# Editing a nanobody against a bacterial MerR-type protein

The target, a bacterial HTH MerR-type domain-containing protein: MALNKDKNLKLYFSISEVAQMFDVNESTLRFWEKEFDQIRPRKTGKGTRSYRQEDIDAIRLVYHLVKERGMTLAGARQKLKENPETTIRHEEIVNRLKQIKEELLAMKEAFEALEASK

The starting nanobody: QVQLVETGGGSVQAGDSLTLSCAASERSFTSMDVGWYRQVPGKEREPVAALWNVNDYTNYADSVEGRFTISRDNAKNTMYLRMSSLKPEDTAVYYCAAREWSFSGESPYYWGQGTQVTVSS

The predicted pose of the binder on its target:
């Protein structure tokens, strides 16, 4: 994988901030780091973890597979190891359909509110 | 594509407050990671604030923490940067930025044209 874009937000996160962001325990994040090569936070001179945008993106993928799709950790790891591009493409489609559903539900609620105000 | 338009820049005195707005056309901010950058002539653009499409988590550059607040109004499809306790070193061109989240790698960022903020002593 080549990193051709330098325009990520370049803000940094501690492990506690990432845990809060995803609503998971810090121990969960440390375990995912061990199980998934895609999650590679930098360690500072004090040994604390520093997460960047690319680390957040990787955690988002793992979170999606495990928490939203209900895969076991072993199943998710194997799927990303054996068929990474196919797995990612399928999950992008699933995520886009979820976004469309959310937009349609918001439109439906707005329409219902309009009808109720006649 | 998405077009982003910043407004609200101007000249103010140190200690004043100013709010920047960024309106998007053709696409909703709801599904995007959004943020603000700033640039002083001769230096690289630097991040200022971000609002992530993960539980709307926000974070800030150390230099603005506690003084600046990023927010989003989905009904107006507009993002804001409220800047308080402004300092002369906050003088810069401010850009809003947005990207659609993607699992496969970095999506391209959409950028506004920039708005000048000048803070006098």
């Amino acid at each position: 994988m080549a990193l051709n874009k330098d325009k990520n937000l370049k803000l940094y996160f501690s492990i506690s901030e990432v845990a809060q962001m995803f609503d998971v325990n810090e121990s969960t994040l440390r375990f995912w780091e061990k199980e998934f090569d895609q999650i590679r936070p930098r360690k500072t001179g004090k040994g604390t973890r520093s997460y960047r945008q690319e680390d957040i993106d990787a955690i988002r993928l793992v979170y999606h597979l495990v928490k939203e799709r209900g895969m076991t950790l072993a199943g998710a790891r194997q799927k990303l190891k054996e068929n990474p591009e196919t797995t990612i493409r399928h999950e992008e489609i699933v995520n886009r359909l979820k976004q469309i559903k959310e937009e349609l539900l918001a439109m439906k609620e707005a329409f219902e509110a309009l009808e109720a105000s006649k | 594509q998405v077009q982003l338009v910043e407004t609200g820049g101007g000249s103010v005195q140190a200690g004043d407050s100013l709010t920047l707005s960024c309106a998007a056309s053709e696409r909703s901010f709801t599904s995007m990671d959004v943020g603000w950058y700033r640039q002083v002539p001769g230096k690289e653009r630097e991040p200022v604030a971000a609002l992530w499409n993960v539980n709307d988590y926000t974070n800030y550059a150390d230099s603005v923490e506690g003084r600046f607040t990023i927010s989003r109004d989905n009904a107006k499809n507009t993002m804001y940067l409220r800047m308080s306790s402004l300092k002369p070193e906050d003088t810069a061109v401010y850009y809003c930025a947005a990207r659609e989240w993607s699992f496969s790698g970095e999506s391209p960022y959409y950028w506004g044209q920039g708005t000048q903020v000048t803070v006098s002593s």

The site spans the target's N-terminal loop around Leu9, a hydrophobic patch at Met21, a helix carrying Asp57 and Arg60, and a long, glutamate-rich helix. Numbering runs sequentially along each chain, not by an antibody scheme.

All structures and outcomes here are computed, not measured, and real binding may differ. Each mutant is made from and compared with the working design, the best so far.

## The CDR2 and CDR3 surfaces

What happens with Tyr57 to Arg and Asn59 to Gln in CDR2, plus Ser102 to Thr in CDR3?

Result: The combination is predicted to be damaging. Arg57 hydrogen-bonds to the backbone of target Gln20 but loses the ring's packing against Phe13. Gln59 only grazes the target, and Thr102 drops a hydrogen bond to target Glu92. Any of these losses could matter.

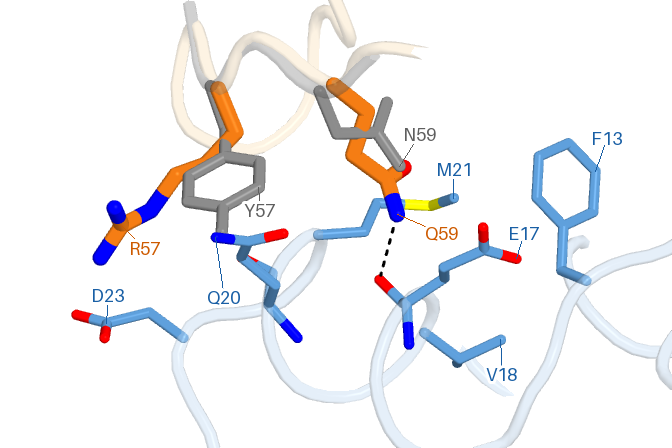
Tyr57 to Arg and Asn59 to Gln near target Phe13, Gln20 and Met21, with old side chains gray, new ones orange and target residues blue. The close-ups each come from a single predicted structure, whose polar contacts are dashed; only those that persist from model to model count as bonds in the text.

Does reversing a CDR3 charge, Glu106 to Arg, matter?

Result: It is predicted to be tolerated, without benefit, and is not kept. The glutamate only brushes target Lys5, and arginine finds no lasting partner.

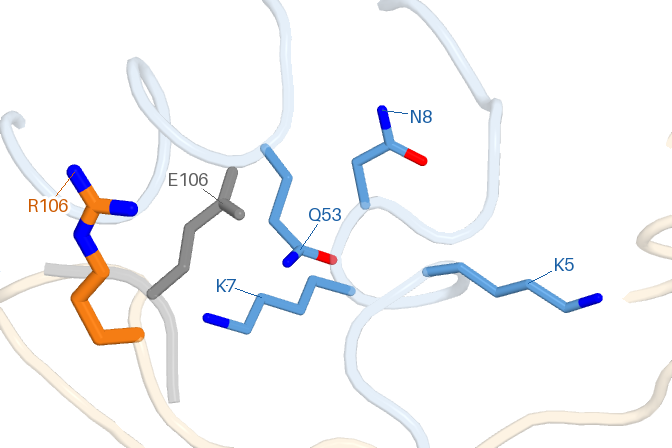
Glu106 to Arg, with target Lys5, Lys7 and Asn8.

What about Val54 to Ile in CDR2, with Arg99 to Lys and Phe103 to Thr in CDR3?

Result: The prediction is damaging. Ile54 keeps valine's partners, and Lys99 retains the salt bridge to target Asp57 while leaving Gln53. The likeliest cost is Phe103, which lies against target Arg60, Leu61, His64, Glu91 and Glu92. Little threonine hardly reaches that pocket.

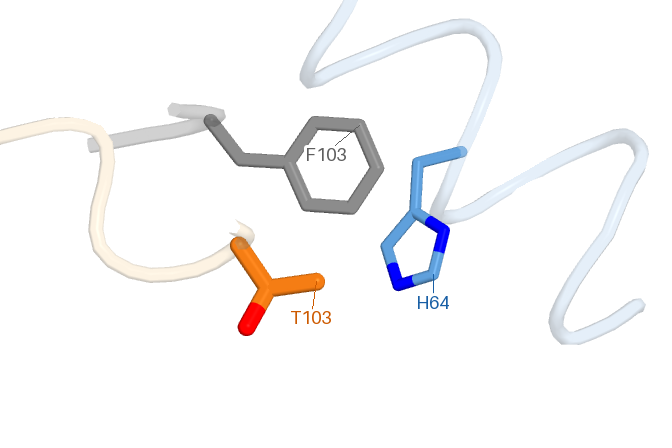
Phe103 to Thr near target His64.

What does Val54 to Ile do alone?

Result: This edit is predicted to be tolerated, with no gain, so valine stays. Both branched side chains rest on target Met21, Phe22 and Arg60.

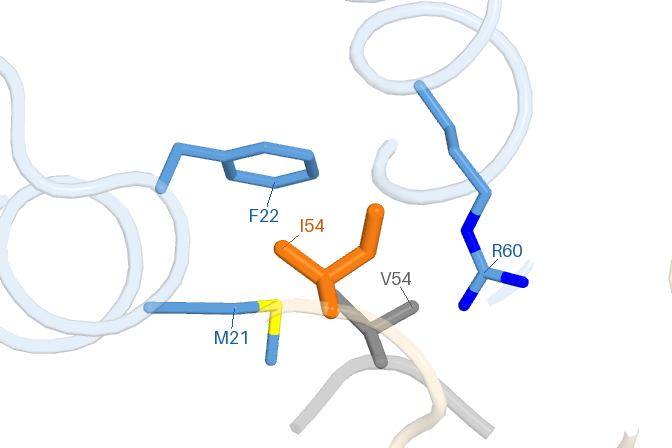
Val54 to Ile beside target Met21, Phe22 and Arg60.

And Val54 to Ile with Glu106 to Ser?

Result: The predicted effect is neutral, and neither is kept. Ser106 has no stable partner. Ile54 leaves target Arg60 and binder Glu100 loses its salt bridge to target Arg96, apparently at little cost.

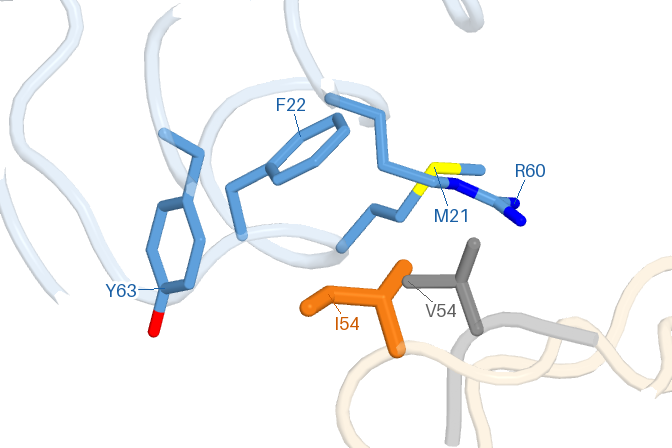
Val54 to Ile with target Met21, Phe22, Arg60 and Tyr63.

## CDR1 and the long helix

How does Thr30 to Ile in CDR1 fare?

Result: It is predicted to be advantageous and joins the working design. Threonine has no consistent contact, whereas isoleucine lies against target Glu102 and Glu103. Glutamate has a nonpolar stem beneath its charge, which plausibly suits a hydrophobic neighbor.

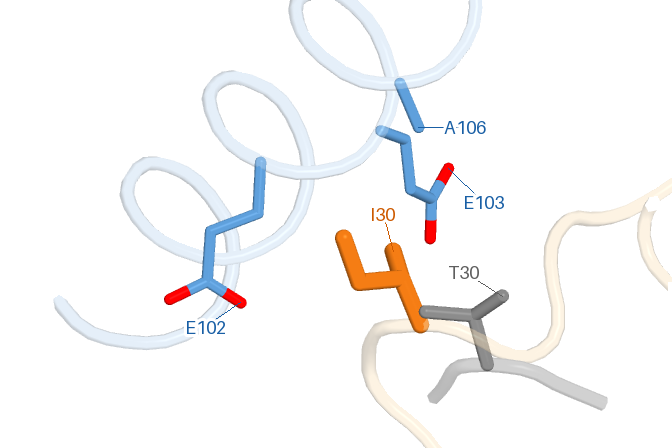
Thr30 to Ile beside target Glu102, Glu103 and Ala106.

What follows from Arg27 to Asp in CDR1 and Asn53 to Gln in CDR2?

Result: Together they are predicted to be damaging. Removing Arg27 ends a like-charge encounter with target Arg96, but neither new residue engages the target, and binder Tyr109 loses packing against target Gln53. These contacts offer no clear explanation.

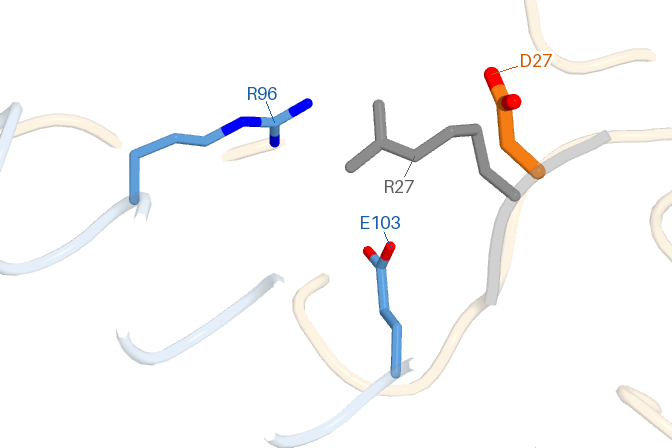
Arg27 to Asp with target Arg96 and Glu103.

## The central helix and its flanks

What if CDR3 takes Phe103 to Leu and Tyr109 to Arg?

Result: The pair is predicted to be severely damaging. The nanobody shifts, with Leu103 now against target Ala58, Leu61 and Pro84. Arg109 merely skims target Asn8, where tyrosine covers Lys7 through Leu9 and Gln53. Disturbing two anchors at once may explain the size of the loss.

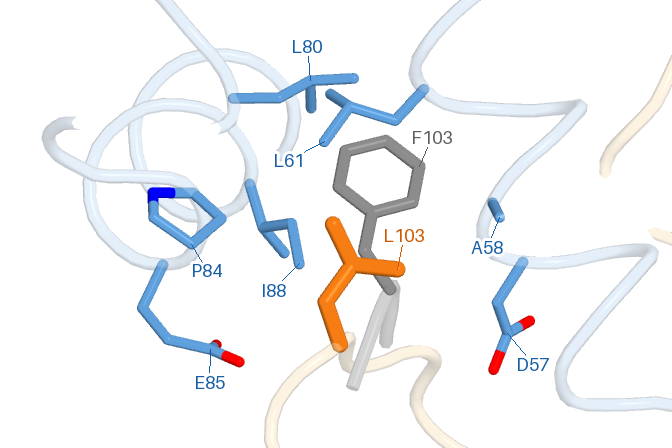
Phe103 to Leu near target Ala58, Leu61 and Pro84, with the old binder overlaid on the new pose.

How about Asp33 to Met, Trp52 to Phe and Arg99 to Glu, one in each CDR?

Result: This mutant is predicted to be highly damaging, and it cannot be placed reliably, so its contacts are unknown. In the working design, Asp33 pairs with target Arg60, Arg99 with target Asp57, and Trp52 touches target Phe13 and Met21. Lost charge pairing and a smaller ring could both contribute.

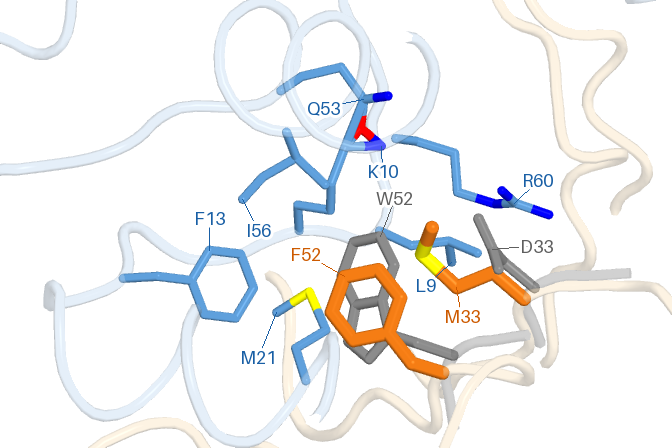
Trp52 to Phe and Asp33 to Met, with target Phe13, Met21 and Arg60.

Where does Ser31 to Asn in CDR1 lead when paired with Val54 to Ile?

Result: A damaging effect is predicted. Asn31 still touches target Gln99 but lacks serine's hydrogen bond to Glu103. Ile54 keeps its partners and was tolerated earlier, so suspicion falls on Asn31.

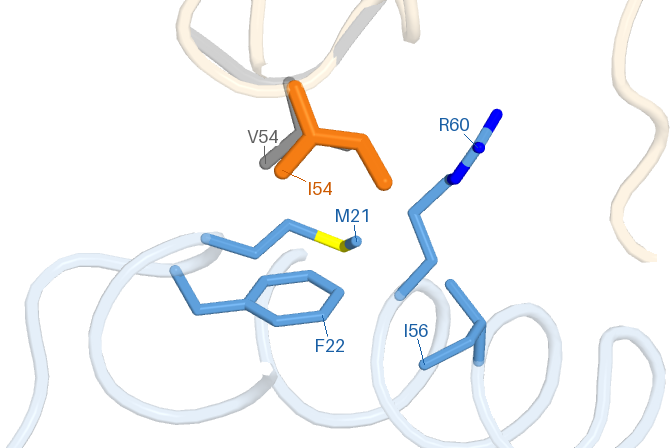
Val54 to Ile among target Met21, Phe22, Ile56 and Arg60.

What comes of Asn59 to Arg, with Phe103 to Gly and Ser107 to His in CDR3?

Result: These are predicted to be damaging. Arg59 gains a hydrogen bond to the backbone of target Tyr12, and His107 remains marginal. Glycine has no side chain to fill Phe103's pocket, which may be why the nanobody shifts.

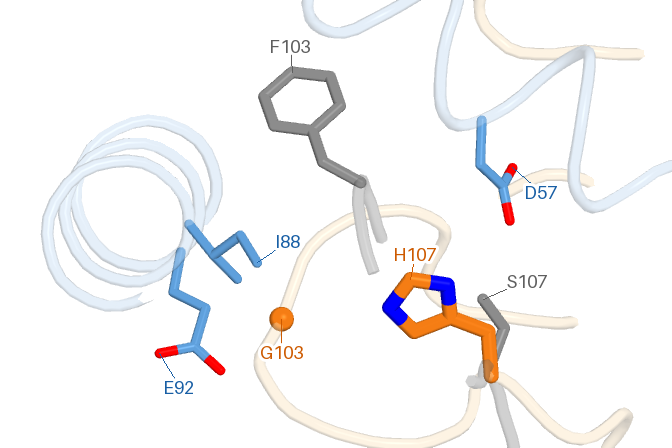
Phe103 to Gly and Ser107 to His, with target Asp57, Ile88 and Glu92.

How do Asn55 to His in CDR2 and Phe103 to Leu compare?

Result: The pair is predicted to be damaging. His55 preserves the hydrogen bond to target Met21's backbone and adds contact with Phe22. Leu103 stays in the pocket but misses target Arg60 and Asn95, suggesting that it covers less than the ring.

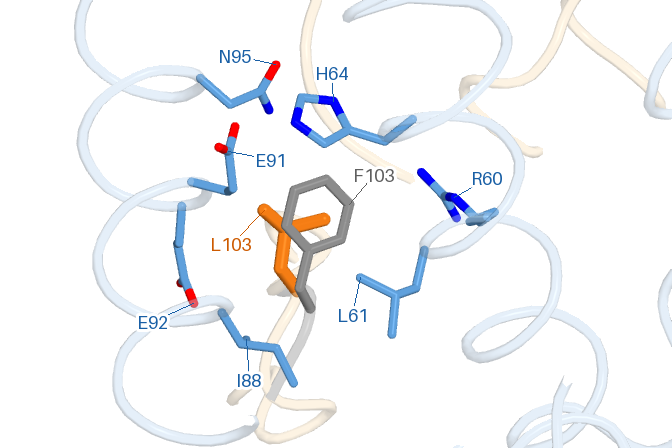
Phe103 to Leu amid target Arg60, His64, Glu92 and Asn95.

## The target's N-terminal loop

What does Tyr109 to Arg do by itself?

Result: It is predicted to be damaging. Arginine reaches target Leu3 and hydrogen-bonds to Asn8, but gives up tyrosine's broad packing and its hydrogen bonds to target Leu9 and Gln53. A flexible cation seems a poor substitute for a ring on this lysine-rich loop.

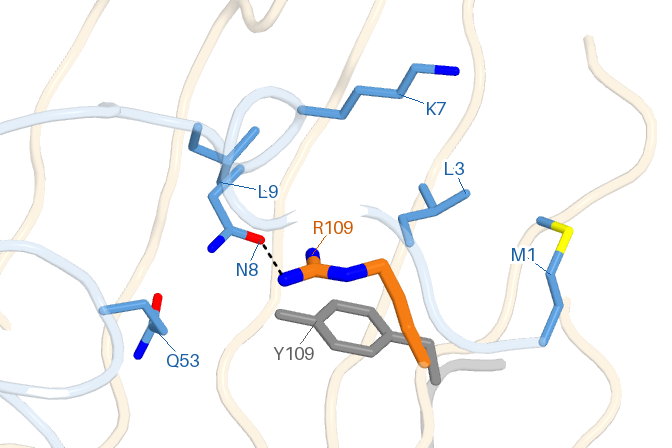
Tyr109 to Arg near target Leu3, Asn8, Leu9 and Gln53.

And Ala50 to Thr in CDR2, with Tyr109 to Phe?

Result: The prediction is advantageous, and both edits are carried forward. Thr50 settles against target Leu9, which alanine scarcely reaches. Phe109 loses tyrosine's hydrogen bonds yet lies along target Asp6 through Leu9, while binder Asn59 gains a hydrogen bond to target Lys10. The tyrosine hydroxyl looks dispensable, though neither edit can be credited alone.

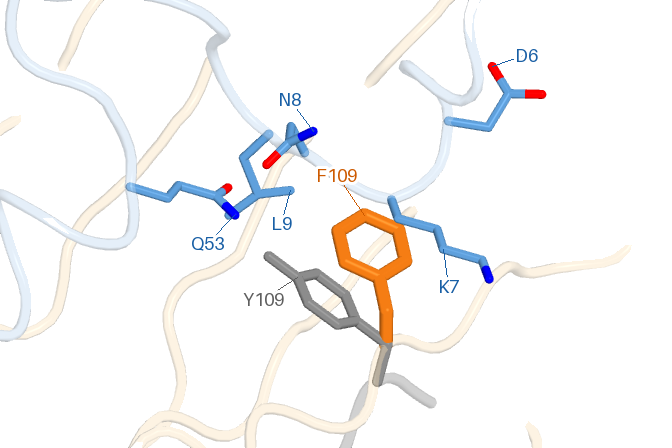
Tyr109 to Phe along target Asp6, Lys7, Asn8 and Leu9.

## Between target Arg60 and Glu92

What is the effect of Asn53 to Thr, with Ser104 to Arg in CDR3?

Result: They are predicted to be tolerated, leaving the working design unchanged. Replacing two glancing contacts, Thr53 hydrogen-bonds to target Arg60 and Arg104 forms salt bridges with target Glu85 and Glu92. However, Arg104 also approaches the target's positive Arg89, and binder Phe103 loses its backbone hydrogen bond to Glu92, perhaps cancelling the gains.

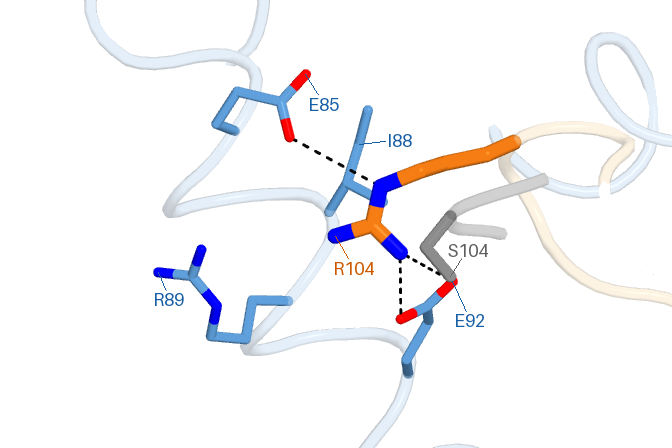
Ser104 to Arg with target Glu85, Ile88, Arg89 and Glu92.

What happens with Ser102 to Tyr, Phe103 to Leu and Phe109 to Arg?

Result: A strongly damaging effect is predicted. The nanobody docks differently: Tyr102 lies on the long helix, Leu103 leaves the pocket for target Glu85, and Arg109 has no hold on the loop. Losing both phenylalanines is a plausible cause.

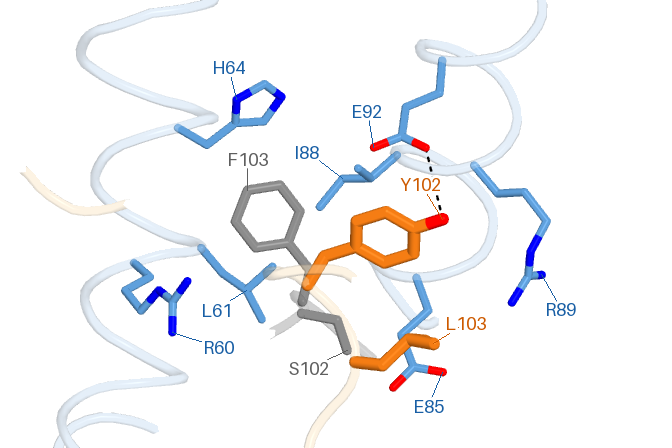
Phe103 to Leu and Ser102 to Tyr near target Glu85, Ile88 and Glu92.

How does Phe103 to Ile fare alone?

Result: The swap is predicted to be damaging. Isoleucine keeps much of the pocket and adds target Ile88, but loses Arg60 and Leu61. Hydrophobicity alone seems insufficient, as the longer, flat ring better spans the two helices.

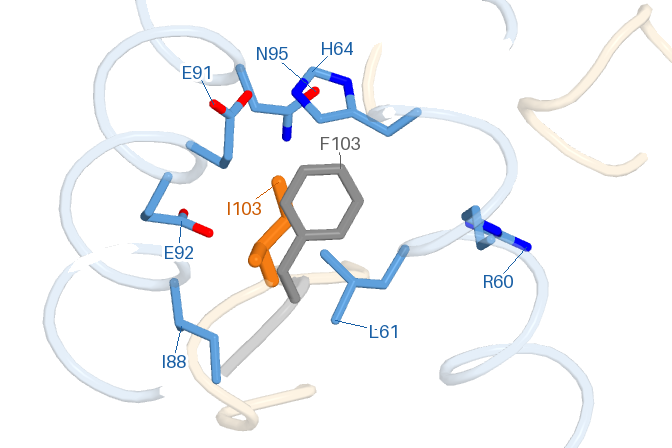
Phe103 to Ile among target Arg60, Leu61, His64 and Ile88.

What about Asn53 to Thr and Ser104 to Arg, plus Pro108 to Leu in CDR3?

Result: The trio is predicted to be advantageous, and all three are kept. Thr53 again bonds to target Arg60, and Arg104 pairs with target Glu85 and Glu92, now without Arg89 close by. Leu108 is the only difference from the tolerated pair, yet like proline it makes no sustained target contact. Removing proline's backbone constraint may let CDR3 settle better.

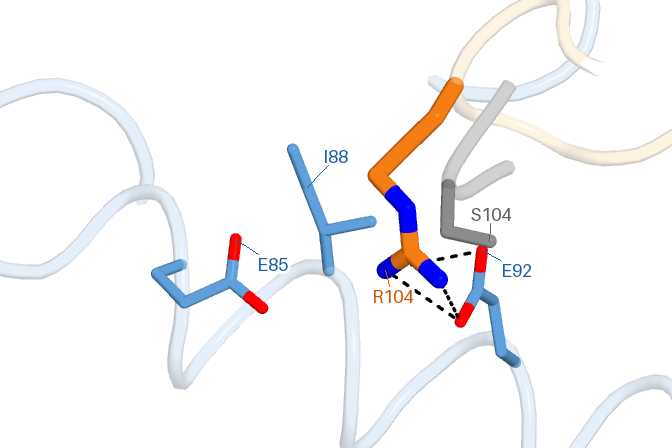
Ser104 to Arg beside target Glu85, Ile88 and Glu92.

What do Thr53 to Tyr, Ser102 to Tyr and Phe103 to Ser bring?

Result: They are predicted to be very damaging, and no trustworthy complex emerges. The edits remove the threonine that bonds to target Arg60 and the ring that fills the pocket, while adding two bulky side chains. Their separate effects are unknown.

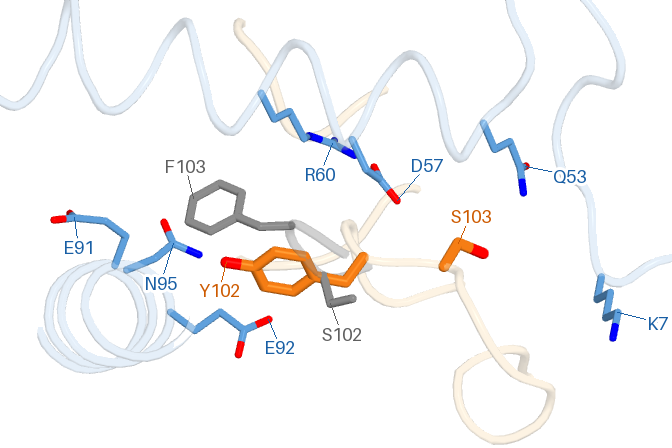
Phe103 to Ser and Ser102 to Tyr overlaid on the earlier pose, with target Asp57, Arg60 and Glu92.

## The whole interface

The best design carries Thr30 to Ile, Ala50 to Thr, Asn53 to Thr, Ser104 to Arg, Pro108 to Leu and Tyr109 to Phe. It is predicted to be far better than the start, with a confidently modelled interface.

Its sequence: QVQLVETGGGSVQAGDSLTLSCAASERSFISMDVGWYRQVPGKEREPVATLWTVNDYTNYADSVEGRFTISRDNAKNTMYLRMSSLKPEDTAVYYCAAREWSFRGESLFYWGQGTQVTVSS

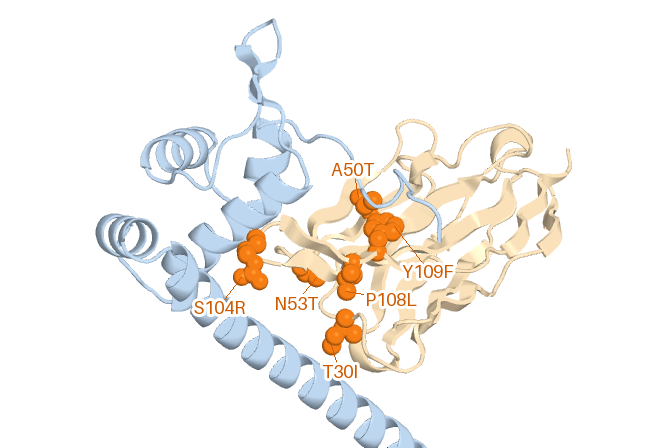
The final complex, with the target pale blue, the binder pale orange and changed side chains as orange spheres.

The predictions favor two aromatic anchors on the binder: Phe103 between the target's helices and a ring at 109 along its N-terminal loop. They also favor keeping Trp52, Tyr57 and valine or isoleucine at 54 around target Met21, although those two rings were only edited in combinations.

Around this core, the preferred design matches charges, with binder Asp33 facing target Arg60, Arg99 facing target Asp57, and Arg104 facing target Glu85 and Glu92. Arg104 and Thr53 show a predicted benefit only alongside Leu108. Ile30 adds hydrophobic packing on the long helix, and Thr50 reaches target Leu9.

The predictions argue against small or aliphatic residues at 103, arginine at 109 and, less certainly, breaking the central salt bridges. New polar contacts look most useful when the aromatic packing stays intact.